# Designing a nanobody against a Bacillota phage protein

The target was a phage protein from Bacillota, possibly a single domain of it.

Target sequence: MNFKNLVNEVKKQTSKDYEVCSDIINAYEKYCEEEIKRPFKEDIDTNMIDWISSSTNYDAQTVNVVLVSLVSIVREGLKNKIPFMK

Starting nanobody, numbered sequentially along the chain: QVQLQESGGGSVQAGGSLRLSCVASGSIFGILLIDWYRQAPGKQRELVAGILNAGDTRYGDFVKGRFTISRDNAKNTVYLQMDSLKPEDTAVYYCAAIKILRFFGLDEYWGHGTQVTVSS

A model of the two together, with the target as the first chain:
């Protein structure tokens, strides 16, 4: 999966503009790499939402909706590669 | 890219123990999980144990508490402690990793395997 396809899938699931989805996904990558030093975090908590909202200037509700879609897409990809992952 | 190297396999009598090691090297940032799989001749590869980057662990049903997966992040190494070994545990054991790439692509990496043989 490439970035454009990922953003379009998130856009489809959330009905948010491409740029909104793209900005939040990029901020999520920065947060994971720089703030928590983890490549991926399934648990969407208030620290993550607040950091991304401040970084992108999108409201917390919009950030949450995009992140839920993003994490769901990545988790489904993991299920496809790991037979026992639920 | 990522290289995975298994070690610690060998022959042991039933009831014995072995500890397998999986060392990850190369471009290892982005590894979400490392699993151990096994494959006996004529059988399908099956999950033995797995450990997520966050520390959560999982086990195949046949393990029934006999094996323990753990991690030493300083050495980029995942261990499989195998106790109370049975002849049916005889197989080649493989280490596998799932890596998330920039833009959330997923890649899968496999080691070459290490033989475990359990005599009755």
């Amino acid at each position: 999966m490439n970035f454009k396809n990922l953003v379009n899938e998130v856009k489809k699931q959330t009905s948010k503009d491409y740029e909104v989805c793209s900005d939040i996904i990029n901020a999520y990558e920065k947060y994971c790499e720089e703030e928590i030093k983890r490549p991926f975090k399934e648990d969407i908590d208030t620290n993550m939402i607040d950091w991304i909202s401040s970084s992108t200037n999108y409201d917390a509700q919009t950030v949450n909706v995009v992140l839920v879609s993003l994490v769901s897409i990545v988790r489904e990809g993991l299920k496809n590669k790991i037979p026992f992952m639920k | 890219q990522v290289q995975l190297q298994e070690s610690g396999g060998g022959s042991v009598q039933a009831g014995g123990s072995l500890r397998l090691s999986c060392v990850a090297s190369g471009s290892i940032f982005g590894i979400l999980l490392i699993d151990w799989y096994r494959q006996a001749p004529g059988k399908q590869r099956e999950l033995v144990a797995g450990i997520l980057n966050a520390g959560d662990t999982r086990y195949g049903d046949f393990v029934k508490g006999r094996f323990t997966i753990s991690r030493d992040n300083a050495k980029n190494t995942v261990y499989l402690q195998m106790d109370s070994l049975k002849p049916e545990d005889t197989a080649v054991y493989y280490c596998a990793a799932i890596k998330i790439l920039r833009f959330f692509g997923l890649d899968e990496y496999w080691g070459h395997g290490t033989q475990v043989t359990v005599s009755s």

All structures and binding effects described here were computed, not measured.

## F103G/G105E

In the binder's CDR3, F103 packed against target F3 and hydrogen-bonded through its backbone to target E29, while G105 grazed target M1. The F103G/G105E design was predicted to be the stronger binder and became the incumbent. G103 kept the hydrogen bond, which needs no side chain, and E105 lay against target M1 and N2. Either mutation could have supplied the gain.

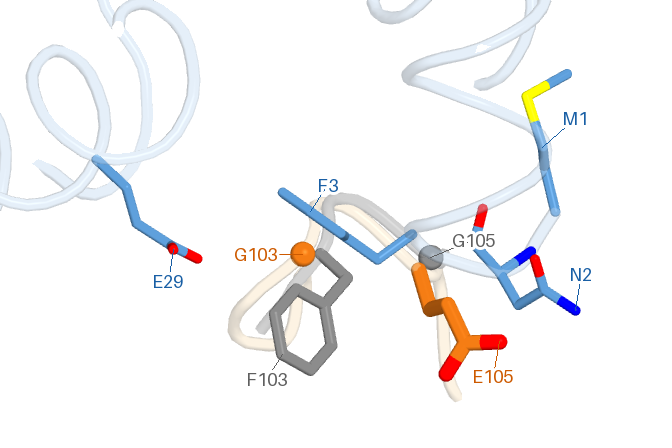
F103G/G105E near target M1, N2, F3 and E29, with old side chains gray, new ones orange and target residues blue. Each close-up shows one of several predicted models, with close polar atoms joined by dashes; the description keeps to bonds found in a majority of the models.

## G103I

Binder G103 held target E29 through its backbone. G103I hurt predicted binding and was dropped. No reliable pose emerged, so the new contacts were unknown. A β-branched residue may have restricted a backbone that glycine left flexible.

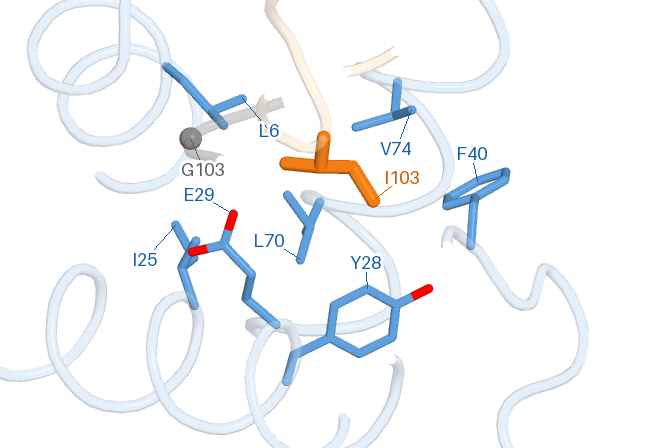
G103I laid onto the earlier design's pose, near target I25, Y28, E29 and F40.

## R58G

R58, in the binder's CDR2, rested against target F84. With R58G, the prediction was tighter binding, and this design became the incumbent. Glycine scarcely reached F84, and binder L52 lost target M85. Contacts did not explain the gain, though removing a long, charged side chain may have eased crowding.

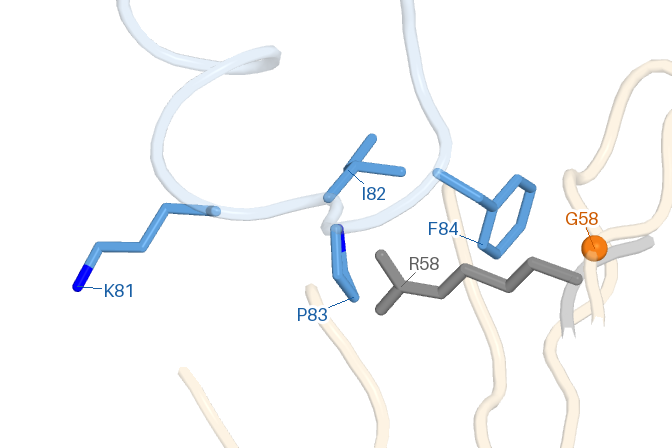
R58G beside target K81, I82, P83 and F84.

## I98L

Binder I98, in CDR3, only brushed target K81. In silico, I98L raised affinity, and it was carried forward. Leucine packed against target K81 and I82. Branching farther from the backbone probably let it fit better against the isoleucine and the lysine's aliphatic stem.

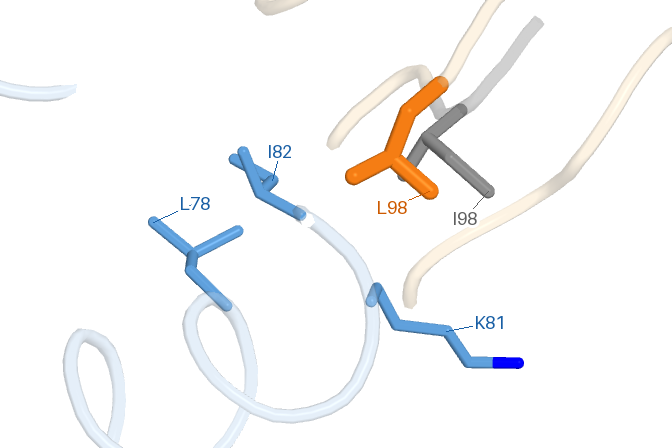
I98L with target L78, K81 and I82.

## G30F/D35I/E108W

In the binder, G30 of CDR1 grazed target P39, D35 had no stable partner, and E108 of CDR3 formed a salt bridge with target K81. After G30F/D35I/E108W, the complex was predicted to form far less readily, and the incumbent stayed.

F30 lay against target E33, R38 and P39, while I35 and W108 only skimmed target P83 and K81, respectively. The salt bridge vanished. Binder N53 gained P39, but binder F29 lost it and L98 lost K81. The new ring may have competed with F29, though no mutation was isolated.

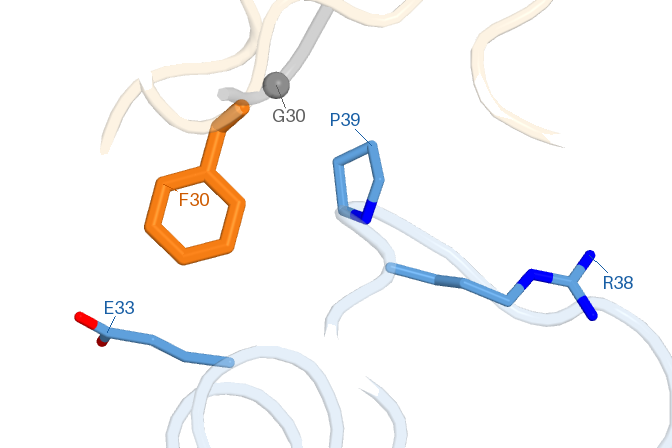
G30F beside target E33, R38 and P39.

## L32V/L33S/L106I

In the binder's CDR1, L32 contacted target P39 and L78, and L33 contacted target I82 and F84. L106 of CDR3 lay on target L78 and K81. Under L32V/L33S/L106I, predicted affinity moved upward, giving a new incumbent.

V32 and S33 retained only faint contacts, while I106 covered target G77, L78 and K81. Binder I100 shifted from target P39 to F40 and L78. Smaller CDR1 side chains may have let CDR3 settle onto that hydrophobic patch.

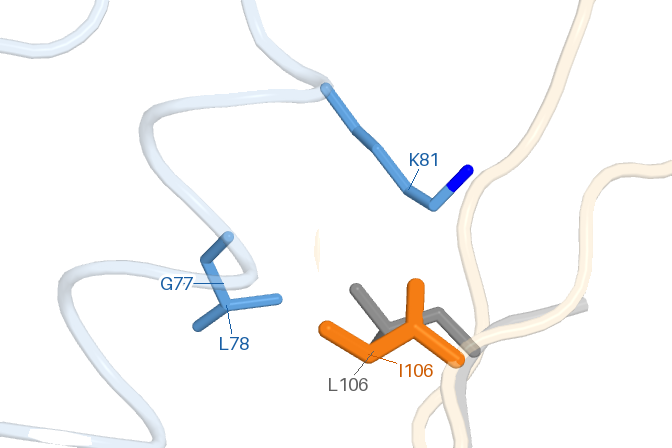
L106I against target G77, L78 and K81.

## V32L/E105Q

Binder V32 lightly touched target P39 and L78, and E105 sat against target M1 and N2. Built from the incumbent, V32L/E105Q was predicted to be a much weaker binder and was discarded.

L32 regained its packing, but binder I100 left target F40 and L78 for P39, supporting the idea that the two competed for space. Q105 only grazed M1, and losing a negative charge near the target's amino terminus may also have mattered.

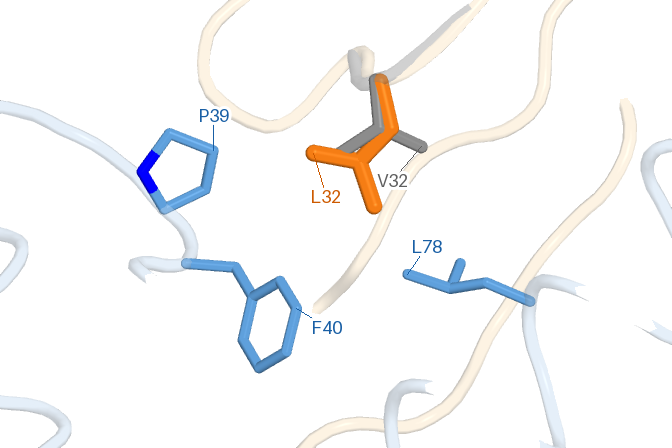
V32L near target P39, F40 and L78.

## V32K/L98Q/R102Y

Binder V32 skimmed target P39 and L78, L98 packed on target K81 and I82, and R102 of CDR3 leaned on target E29. Together, V32K/L98Q/R102Y hurt modelled binding, so the incumbent remained.

K32 contacted L78, and Q98 kept only I82. Y102 lay against target E33, R38 and P39, hydrogen-bonding to the R38 backbone. Binder F104 traded target I25 for F40, and binder E105 bonded to the M1 backbone, but binder F29 lost E33 and G103 lost its bond to E29. Disturbed anchors, or polar groups on hydrophobic surface, plausibly outweighed the additions.

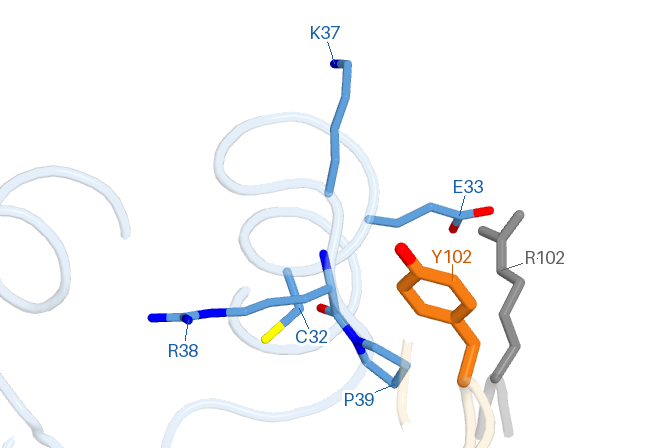
R102Y near target E33, K37, R38 and P39, with the old binder laid onto the new pose.

## F29L/G58A

Binder F29, in CDR1, spread across target E33, K37, R38 and P39, while G58 just reached target F84. Introducing F29L/G58A gave much looser predicted binding, and neither mutation was kept. L29 found no lasting contact, while A58 pressed against F84. Leucine probably could not replace the broad aromatic face, although alanine may have shared the blame.

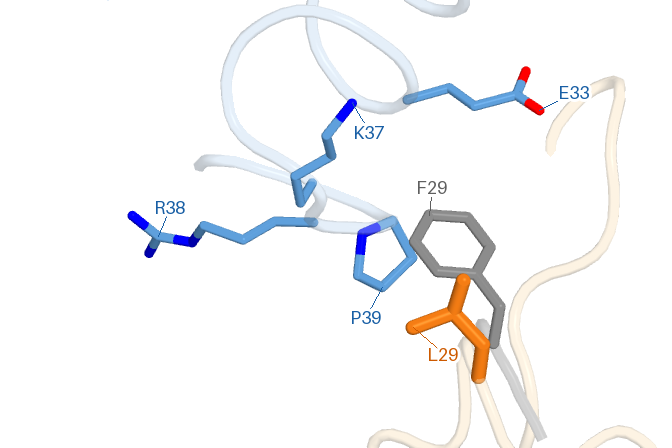
F29L near target E33, K37, R38 and P39.

## G58S

Binder G58 made only glancing contact with target F84. In silico, G58S lowered affinity, leaving the incumbent in place. Both S58 and binder D35 now packed against F84. Arginine, alanine and serine at 58 had all contacted this ring in designs predicted to be weaker than their glycine counterparts, suggesting that it needed room.

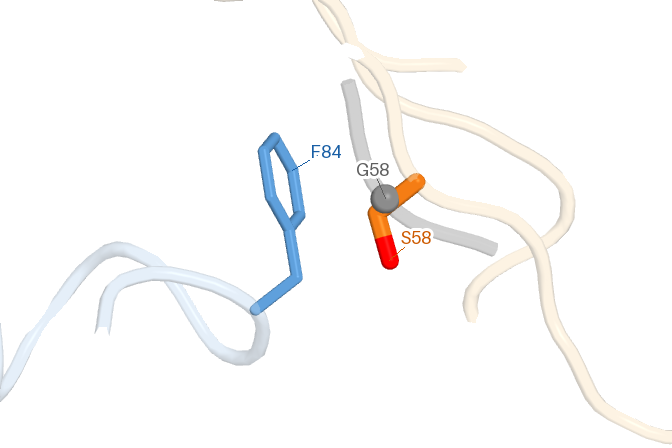
G58S beside target F84.

## F29N/R102H

Binder F29 covered target E33, K37, R38 and P39, and R102 rested on target E29. With F29N/R102H, the complex was expected to form less readily, and the design was set aside. H102 packed against E29 and hydrogen-bonded to it, but N29 made no stable contact. As with leucine, losing the ring was the likely cost, though again it was not isolated.

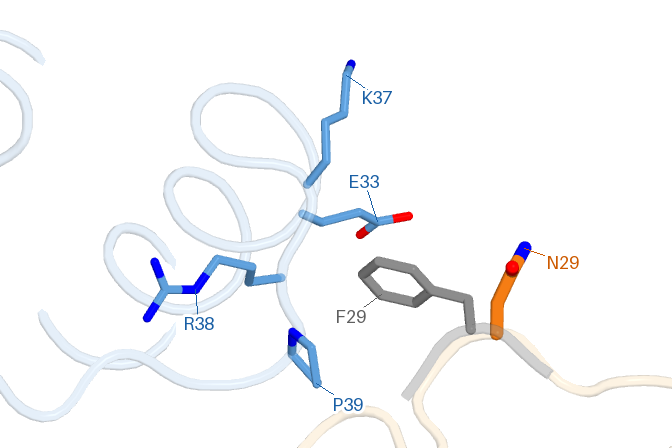
F29N near target E33, K37, R38 and P39.

## L52F/G103A

Binder L52, in CDR2, lay on target I82 and F84, and the G103 backbone bonded to target E29. Under L52F/G103A, computed affinity fell sharply, and the incumbent stood.

F52 added target M85, while A103 kept the bond and reached target F3. Binder V32 also packed on target P39 and L78, and framework L47 on F84. These added contacts did not explain the loss. Crowding at 52 or a need for glycine at 103 were both possible.

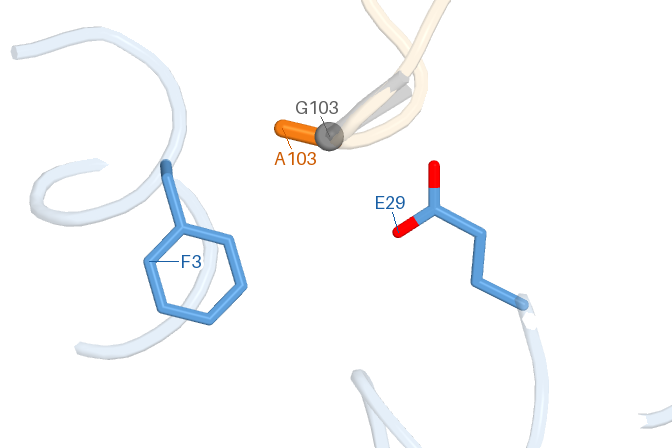
G103A with target F3 and E29.

## N53R/E108D

Binder N53, in CDR2, brushed target P39, and E108 formed a salt bridge with target K81. The N53R/E108D design was predicted to be the stronger binder and became the incumbent. R53 packed against P39, whereas the shorter D108 had no steady partner. Arginine's long stem may have supplied the gain, but the pair showed only that the salt bridge was dispensable in this setting.

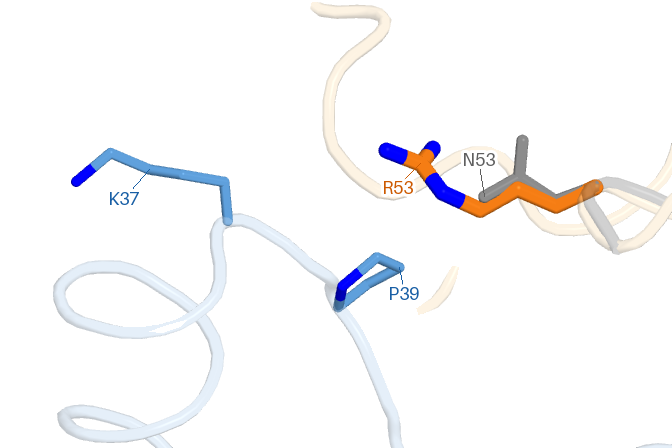
N53R near target K37 and P39.

## I106L

Binder I106 lay against target G77, L78 and K81. I106L left predicted binding essentially unchanged, so the incumbent kept isoleucine. Leucine contacted the same residues, and binder S33 gained target I82. The site apparently accepted either isomer, suggesting that the earlier L32V/L33S/L106I gain owed more to CDR1.

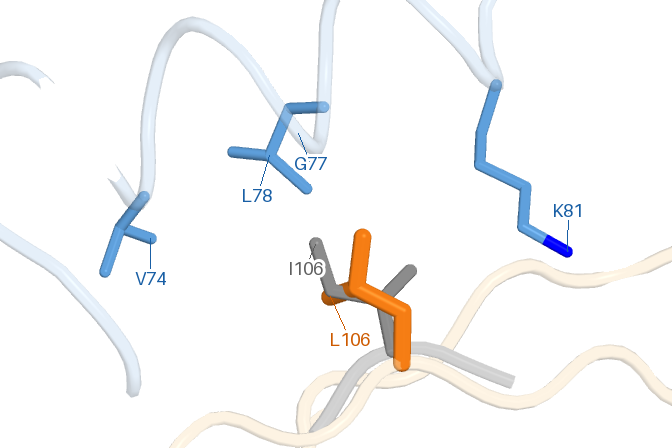
I106L with target V74, G77, L78 and K81.

## G50S

Binder G50, in CDR2, grazed target F84. Introducing G50S loosened predicted binding, and the mutation was rejected. Serine packed against F84, as it had at position 58. A polar hydroxyl close to that ring may have crowded it or been costly to bury.

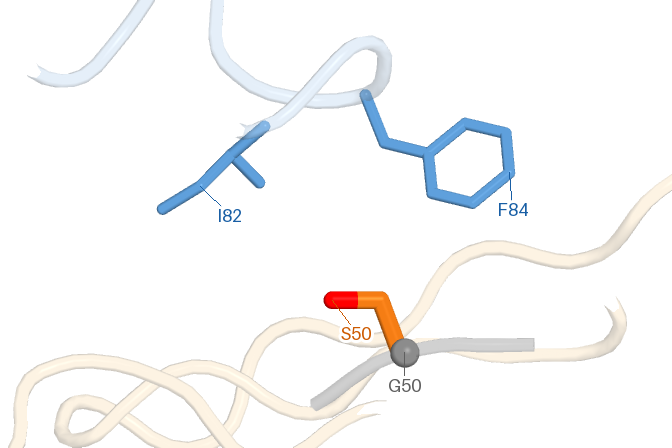
G50S beside target I82 and F84.

## G30L

Binder G30 lightly touched target P39. In silico, G30L greatly lowered affinity, and it was not kept. L30 packed on P39, and binder R102 and F104 gained target E29 and L70, respectively, but binder F29 lost target R38 and P39. As with G30F, bulk at 30 seemed to pull F29 off its site, and here no other mutation was involved.

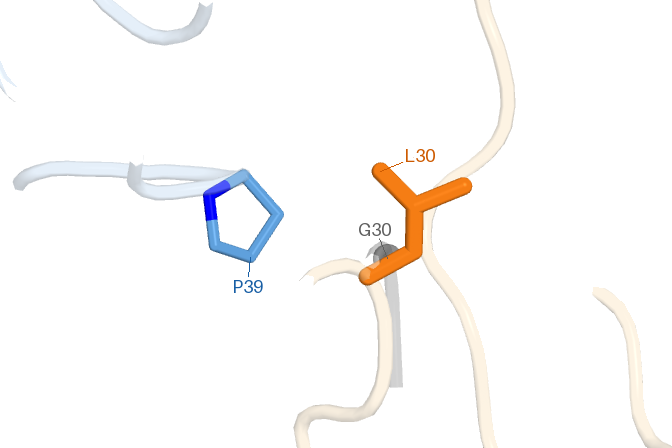
G30L beside target P39.

## The final design

The best design overall was the incumbent established by N53R/E108D. It carried L32V/L33S/N53R/R58G/I98L/F103G/G105E/L106I/E108D and was predicted to bind far better than the start, with a confidently modelled interface.

Final sequence: QVQLQESGGGSVQAGGSLRLSCVASGSIFGIVSIDWYRQAPGKQRELVAGILRAGDTGYGDFVKGRFTISRDNAKNTVYLQMDSLKPEDTAVYYCAALKILRGFEIDDYWGHGTQVTVSS

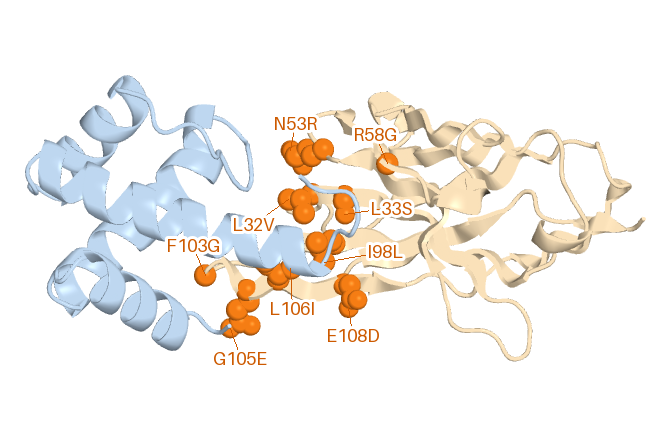
The whole final complex, with the target pale blue, the binder pale orange and side chains that differ from the start as orange spheres.

## What this target wants from a binder

The predictions favored a largely hydrophobic CDR3 against the target's helices. Binder F104, never mutated, lay against target L6, I25, Y28, E29 and V74. Binder I100 covered target F40 and L78, leucine at 98 suited target K81 and I82, and either isoleucine or leucine at 106 fitted target G77, L78 and K81. Around this core, the G103 backbone bonded to target E29, binder R102 formed a salt bridge with target E33, and binder E105 rested on target N2.

Outside CDR3, the predictions favored an aromatic ring at binder position 29, across target E33, K37, R38 and P39, with binder R53 also on P39. Binder L52 lay on target I82 and F84, and framework L47 on target P83.

They also favored leaving room, with glycine at binder positions 30, 50, 58 and 103 and, less certainly, small residues at 32 and 33. The changes to avoid were bulk that displaced binder F29 or I100, loss of the F29 ring, and side chains at 50 or 58 pressing on target F84. Added contacts often accompanied weaker predicted binding, so each had to be weighed against what it disturbed.